A surface that mixes positive and negative charges poses an awkward chemical problem. Burying a charged group means stripping away its water, and a partner that suits one side chain may repel its neighbour. Our site is such a surface, with arginines, acidic residues and a tyrosine spread across helix, strand and loop. It belongs to a SPOR domain-containing protein from Acinetobacter haemolyticus, and our binder is a nanobody. Every structure and binding effect here is computed, and none is measured.

The target sequence: MVIVEAPSEASAPVSNDPAAAVAAEENPPQPHQASFILQVRSYPDPDSADARRAEIILNGLSADVVKSVENGKIWYRVVSGPYDSQDAAVAAQQTLQHSGIDSIVVKR

The starting nanobody: QVQLQESGGGLVQAGGSLRLSCAASGSISSNAEMGWYRQAPGKQREFVAISISRFTSYAGSVKGRFTISRDNAKNTVYLQMNSLEPEDTAVYYCNVFQGTKDYWGQGTQVTVSA

Co-folded model of the target and the binder:
């Protein structure tokens, strides 16, 4: 198991975006308070990312595809979570590993 | 540690065919994802084809002409390249992804003459 600390700020703290606004208003449905996700892989094409996401869902876990742009090139990152604890993330990681899907536990 | 060796490159006329092979050695998982990328002079390395579990995907420029295939017993991935065009000229790299890490071969040159 490898744990990598994610960038702390997905949305500006104390801002009016949904995550920060909820935290500022004592109503924080922010996923980042759950603290952990699994990063699976960044793919060069959306169809590959969607195929992997579907396999994660078939294992009974949540999954998403996050787009990013690096040097003018679009990447499709497959993630699972969020998870409320490191132990929950590790358990999910082991479930995926048994299905042949490697991942990294990342603290957000 | 994964070591990758590409082979099968060379010089071919436009319209011709080549088959690339990439043999993986070392500790390789049956769950490893395998693929092909290429880099033409002065350009960034670009995606060509990938094999993920039972799914395959191709760059639009090679769909219908290139076919990726895999022999898990030999830890080998292939790229059958048909109807080659001068624009396919590049160094072709094998990629293996496992254990959340990318491994790359040294590449094999493909040159397509008009």

Numbering runs sequentially along each chain, without any antibody scheme. All mutations are in the nanobody, and each variant is built on the running best, which at first is the starting design.

We begin with N31D in CDR1, where the binder's Asn31 rests against the target's Gly100. This variant should bind far less avidly than the running best. No reliable pose emerges, so we cannot inspect the new contacts. Aspartate is almost the same shape as asparagine, which suggests that the trouble is the added charge or the lost hydrogen-bond donor.

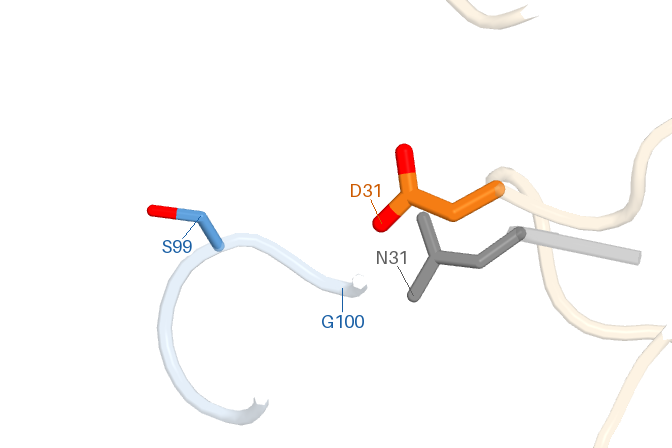
N31D beside target Ser99 and Gly100, with the old side chain gray, the new one orange and target residues blue, as in all the close-ups. Each close-up shows one of several predicted models, with close polar atoms joined by dashes; only those that persist from model to model count as bonds in the text.

Next come S57Y and G99W together. The binder's Ser57, in CDR2, hydrogen-bonds to target Asp45, and its Gly99, in CDR3, makes a backbone hydrogen bond to target Asp102. Predicted binding is sharply down, and the complex cannot be modelled with confidence. Either large ring might crowd the interface, but we cannot separate them.

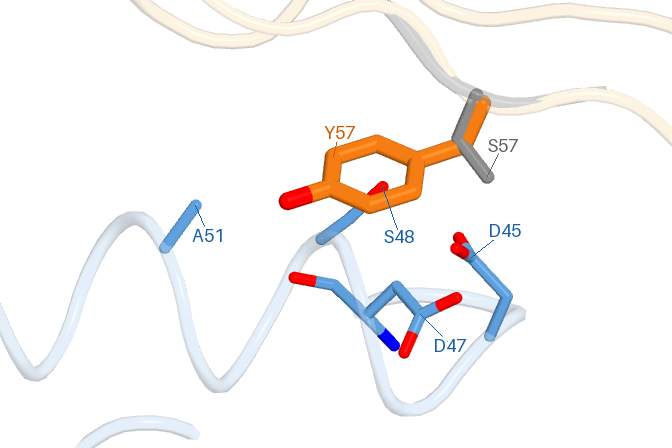
S57Y laid onto the earlier design's pose, with target Asp45, Asp47, Ser48 and Ala51.

With I50W we change a CDR2 isoleucine that lies against target Tyr43. Our calculations predict much weaker binding. The variant has no trustworthy placement, and a reasonable guess is that an indole needs more room than this spot offers.

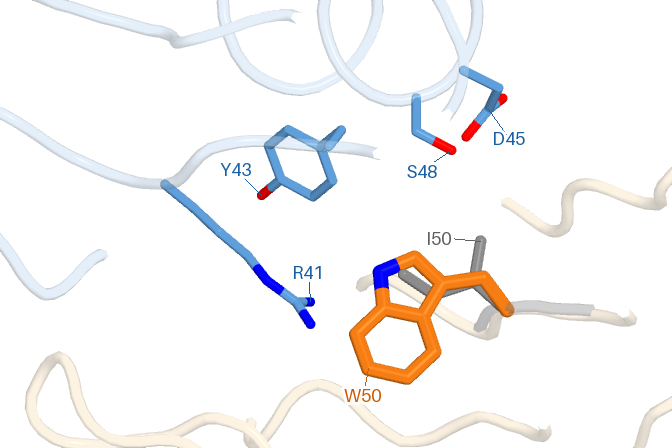
I50W laid onto the earlier design's pose, with target Arg41, Tyr43, Asp45 and Ser48.

S57K returns to the serine that bonds to target Asp45. The expected outcome is essentially no change in binding, and we keep the starting design. Lysine gives up the hydrogen bond and leans on target Asp47, without forming a salt bridge. Apparently one contact can be traded for another here.

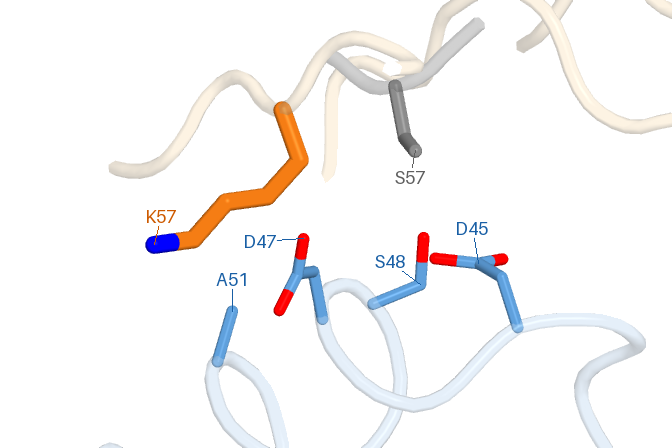
S57K with target Asp45, Asp47, Ser48 and Ala51.

Now take E33T with N95D. The binder's Glu33, in CDR1, forms salt bridges with target Arg41 and Arg52, and both touches and hydrogen-bonds to Tyr43. Its Asn95, in CDR3, hydrogen-bonds to the same Arg41. This binder should hold the target far less avidly than the running best. We get no dependable pose. Losing so well connected a carboxylate is a plausible cause, though Asp95 may contribute.

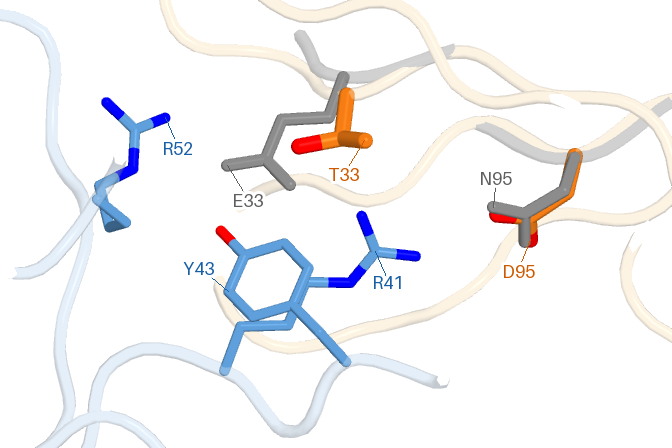
E33T and N95D laid onto the earlier design's pose, with target Arg41, Tyr43 and Arg52.

Q98N shortens a CDR3 glutamine that only grazes target Asp102. Computed binding drops steeply, and no convincing complex is found. So faint a contact does not explain the result; perhaps the glutamine helps shape its own loop.

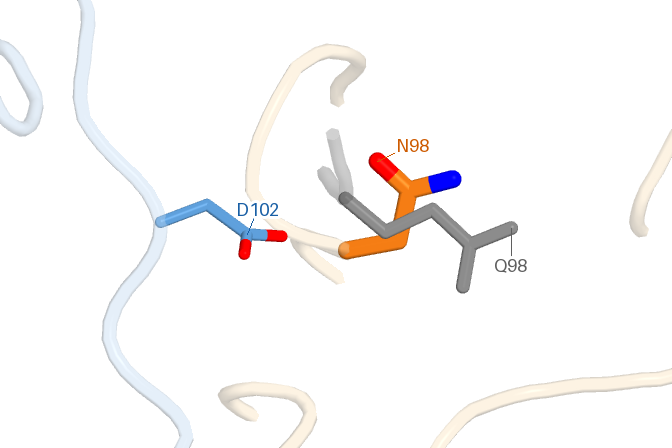
Q98N with target Asp102.

The following variant combines I52Y and F97Q. The binder's Ile52, in CDR2, sits against target Tyr43 and Ser48, while its Phe97, in CDR3, lies against Arg41. The pair is predicted to weaken binding greatly. The pose is too uncertain to read, and either added bulk at 52 or the missing ring at 97 could be responsible.

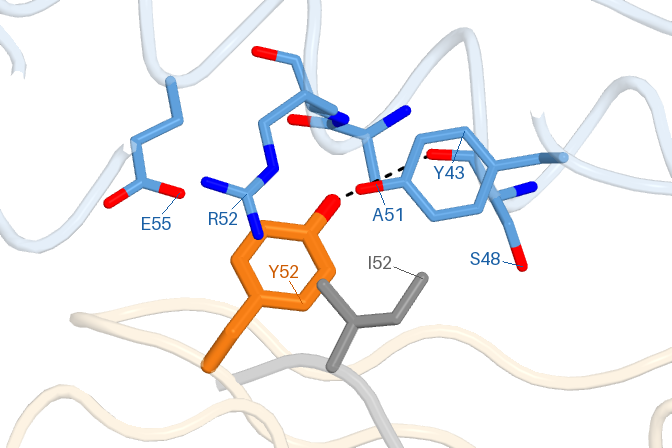
I52Y with target Tyr43, Ser48, Ala51, Arg52 and Glu55.

S57V again replaces the binder's hydrogen-bond partner for target Asp45. The predicted outcome is an improvement, and this variant becomes the running best. Valine nestles against Asp47 and Ser48 on the target's helix. Elsewhere, the binder's Glu33 adds close contact with target Arg52, while its Ile50 eases away from Tyr43. Since lysine also reaches Asp47 without a gain, I infer that a compact, branched side chain fits this surface better than a long, flexible one.

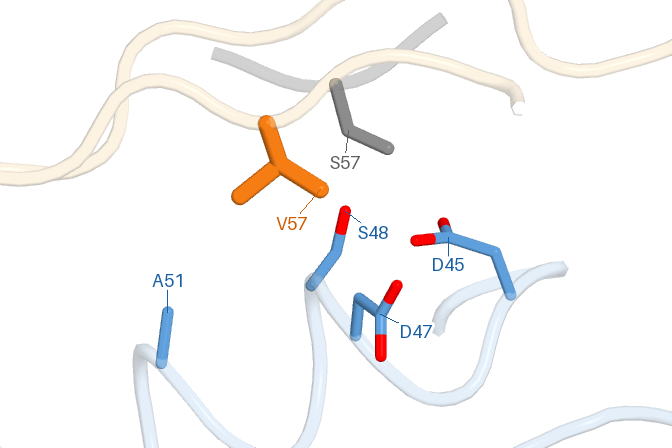
S57V with target Asp45, Asp47, Ser48 and Ala51.

With Val57 in place, we try N95R and G99R. The old CDR3 residues hydrogen-bond to target Arg41 and, through the backbone, to target Asp102. The variant should bind much less avidly than the running best. It settles into no credible pose. An arginine at 95 might repel target Arg41, and one at 99 might distort a loop suited to glycine.

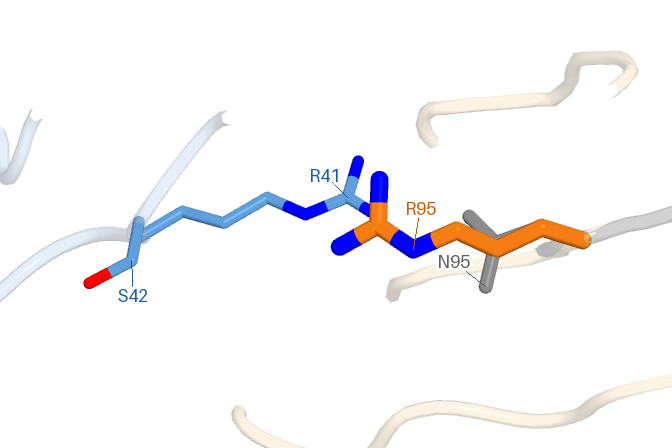
N95R laid onto the earlier design's pose, with target Arg41 and Ser42.

S53G and F55V both trim CDR2, where Ser53 hydrogen-bonds to target Glu55 and Phe55 now rests on target Ala51. Modelled binding is down against the running best. Gly53 only brushes target Arg52 and Glu55, and Val55 scarcely reaches Ala51, although the binder's Ile52 gains contact with Arg52. The loop seems to cover the helix less well, but this pair alone cannot tell us which mutation matters.

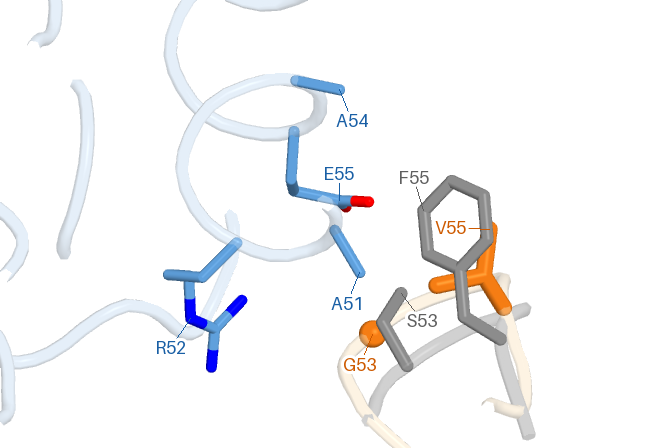
F55V and S53G with target Ala51, Arg52, Ala54 and Glu55.

T100D changes a CDR3 threonine that lies along target Asp102, Ser103 and Ile104. The calculation predicts a large loss of binding. Of those neighbours, aspartate keeps only Ile104, and a new contact between the binder's Ile52 and target Arg52 does not make up the difference. A carboxylate is probably unwelcome between an acidic side chain and a hydrophobic one.

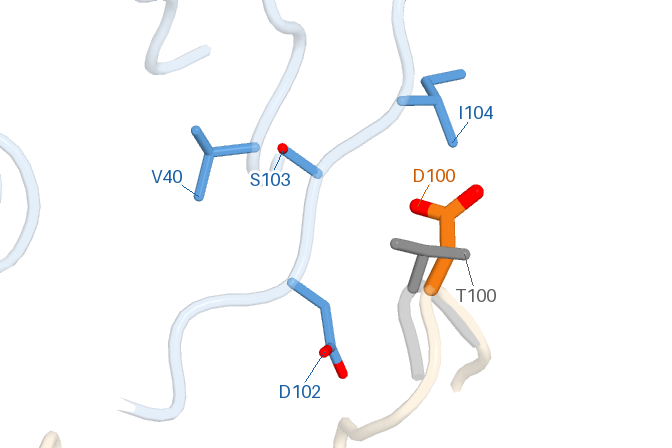
T100D with target Val40, Asp102, Ser103 and Ile104.

Consider I52D with S53R, replacing the isoleucine against target Tyr43 and Ser48 and the serine bonded to target Glu55. The expected result is a heavy loss of engagement. The binder's Asp52 does form a salt bridge with target Arg52, but it also sits near the like charge of Glu55, and Arg53 finds no lasting partner. The new ion pair apparently cannot pay for the repulsion and the contacts surrendered.

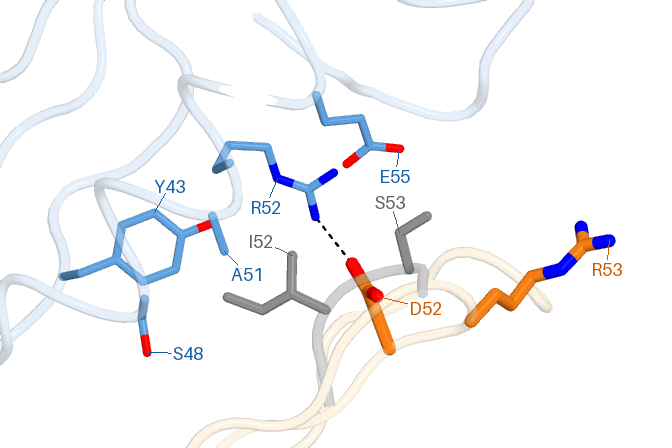
I52D and S53R with target Tyr43, Ser48, Ala51, Arg52 and Glu55.

E33Y puts an aromatic ring in place of the glutamate that engages target Arg41, Tyr43 and Arg52. This binder should bind far less avidly than the running best. Its position on the target is unresolved. With only one mutation in play, we have better grounds to think that this spot needs a negative charge, limited bulk, or both.

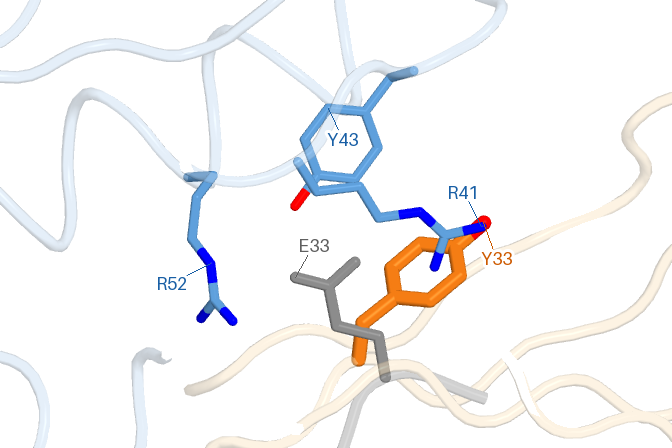
E33Y with target Arg41, Tyr43 and Arg52.

N95E and D102Y rearrange the CDR3 partners of target Arg41, which has a hydrogen bond with the binder's Asn95 and a salt bridge with the binder's Asp102. Predicted binding goes down. Glu95 takes over the salt bridge, while Tyr102 lies against Arg41 and hydrogen-bonds to the backbone of target Ser42. These look like reasonable contacts, and they do not explain the loss.

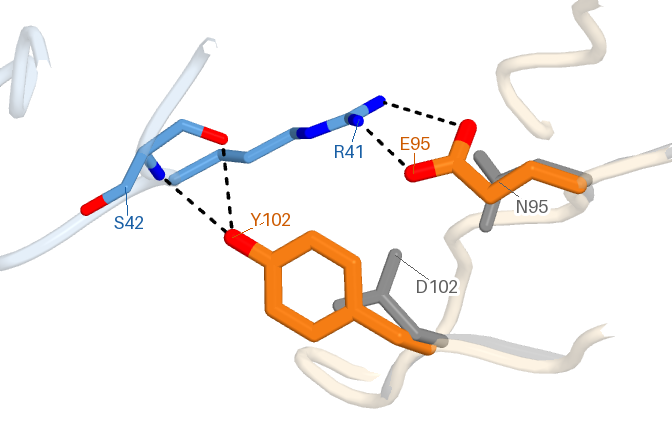
D102Y and N95E with target Arg41 and Ser42.

Next we pair I28V with S53G. The binder's Ile28, in CDR1, has no persistent contact with the target, and Ser53 bonds to target Glu55. Together they are predicted to strengthen binding, and both go forward in the running best. Val28 stays off the target, and Gly53 just skims Glu55. Their neighbours gain, however: the binder's Ile52 meets target Arg52, and its Phe55 spreads onto Ala54 and Glu55.

Glycine may let CDR2 settle against the helix, which would pay off with the ring at 55 present and not with the earlier valine there. Still, neither mutation is tested alone, so Val28 may share the credit.

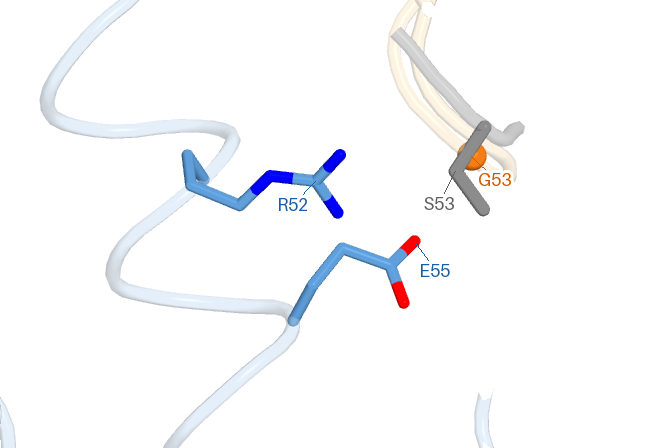
S53G with target Arg52 and Glu55.

T100F revisits the threonine beside target Asp102, Ser103 and Ile104. The computed outcome is a large loss of binding. Phenylalanine touches the same residues, but the binder's Gly99 loses its backbone hydrogen bond to target Asp102. The ring probably displaces the loop. Taken with the aspartate result, this suggests that the position suits something small and uncharged.

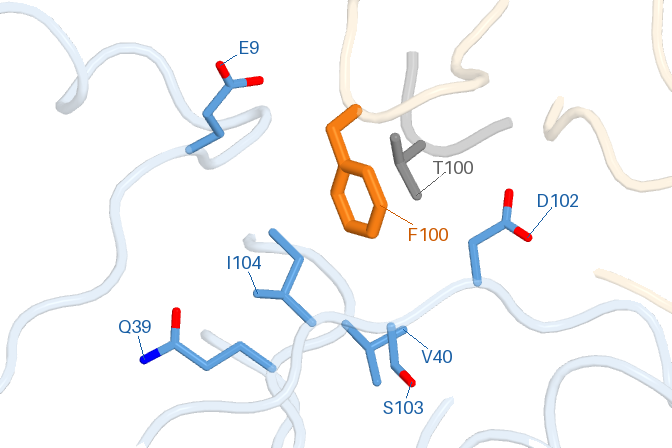
T100F with target Glu9, Gln39, Val40, Asp102, Ser103 and Ile104.

I50L swaps isomers at a CDR2 position that now has only glancing contact with target Arg41, Tyr43 and Ser48. The variant should bind less avidly than the running best. Leucine sits more firmly on Tyr43, but the binder's Ile52 loses touch with Ser48. As with tryptophan, shape seems to be the issue: even moving a methyl branch may unsettle a neighbour.

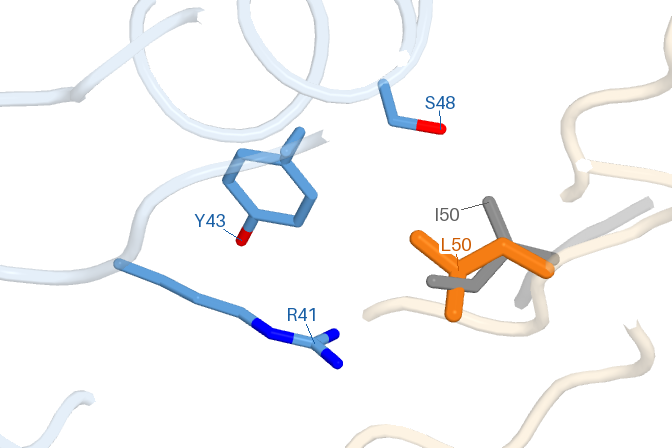
I50L with target Arg41, Tyr43 and Ser48.

E33D removes a methylene from the glutamate that engages target Arg41, Tyr43 and Arg52. Predicted binding is up, and we adopt this variant as the running best. Aspartate retains the salt bridges and the interactions with Tyr43, though it no longer lies along Arg52. Meanwhile the binder's Asn31 gains side-chain and backbone hydrogen bonds to target Arg52, and bonds to the backbone of target Ser99. The shorter acid likely lets CDR1 move closer while preserving the charge that threonine and tyrosine lack.

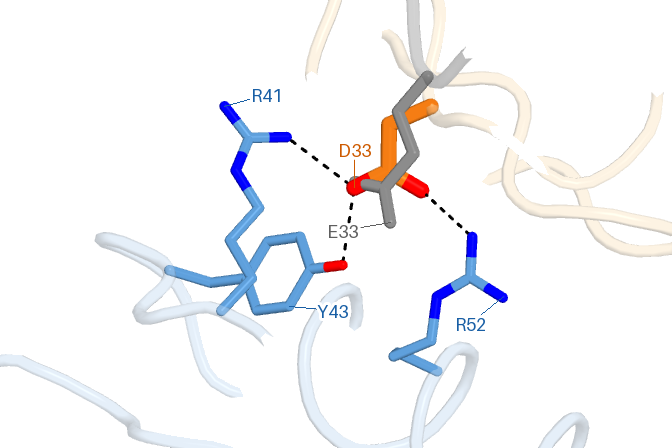
E33D with target Arg41, Tyr43 and Arg52.

F97E exchanges the CDR3 ring lying against target Arg41 for an acid. It is predicted to weaken binding greatly. Glutamate still touches Arg41 and makes a backbone hydrogen bond with it, but forms no salt bridge. The binder's Asn95 loses its bond to that arginine, and its Thr100 lifts off target Asp102 and Ser103. The ring may therefore brace CDR3 as well as offering the arginine a flat face.

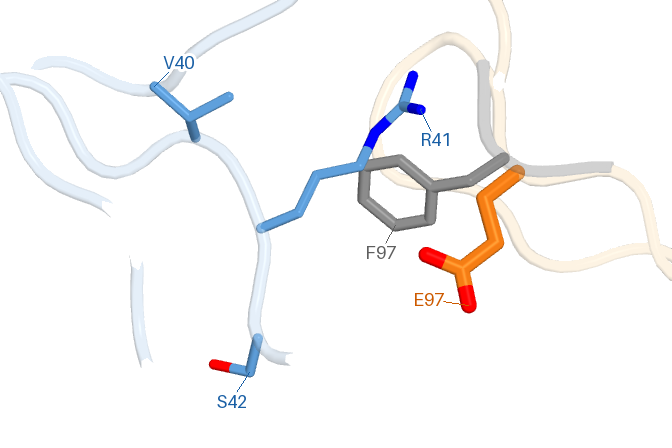
F97E with target Val40, Arg41 and Ser42.

The best design overall carries I28V, E33D, S53G and S57V. It is predicted to bind far better than the starting nanobody, with a confidently modelled interface.

Its sequence: QVQLQESGGGLVQAGGSLRLSCAASGSVSSNADMGWYRQAPGKQREFVAISIGRFTVYAGSVKGRFTISRDNAKNTVYLQMNSLEPEDTAVYYCNVFQGTKDYWGQGTQVTVSA

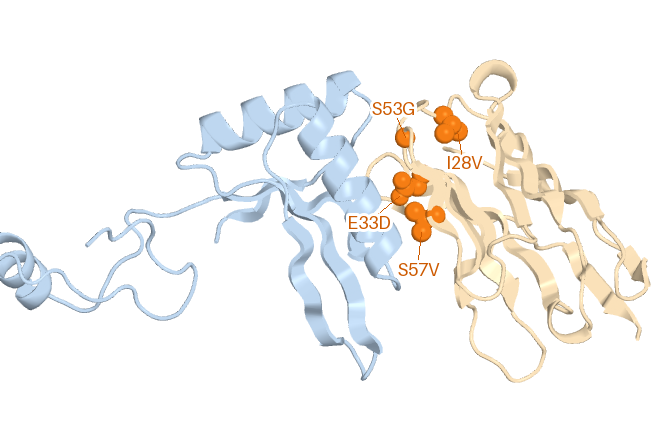
The whole final complex, with the target pale blue, the binder pale orange and the side chains that differ from the start as orange spheres.

So what does this target want from a binder? The predictions favor a short acid at binder position 33, reaching target Arg41, Tyr43 and Arg52, with a neutral asparagine at 31 to hydrogen-bond nearby. Around target Arg41 they favor keeping the binder's Asn95, Phe97 and Asp102. Further along CDR3, they favor Gly99 and a small, uncharged Thr100 against the target's Asp102 to Ile104, and Gln98 should stay despite its marginal contact.

Along the target's helix, the predictions favor closely fitted, largely nonpolar CDR2 side chains: isoleucines at 50 and 52, a ring at 55 and a compact valine at 57. Gly53 belongs to this arrangement, although its benefit appears only in company with Val28. In the final model, the binder's unmutated Arg54 also forms a salt bridge with target Glu55, and its framework Phe47 rests on target Asp45.

The predictions argue against large rings at binder positions 33, 50 and 100, against new acids at 31, 97 and 100, and against adding a charge simply because an opposite one is close by. On this surface they favor small side chains that preserve the existing ion pairs and let their neighbours fit.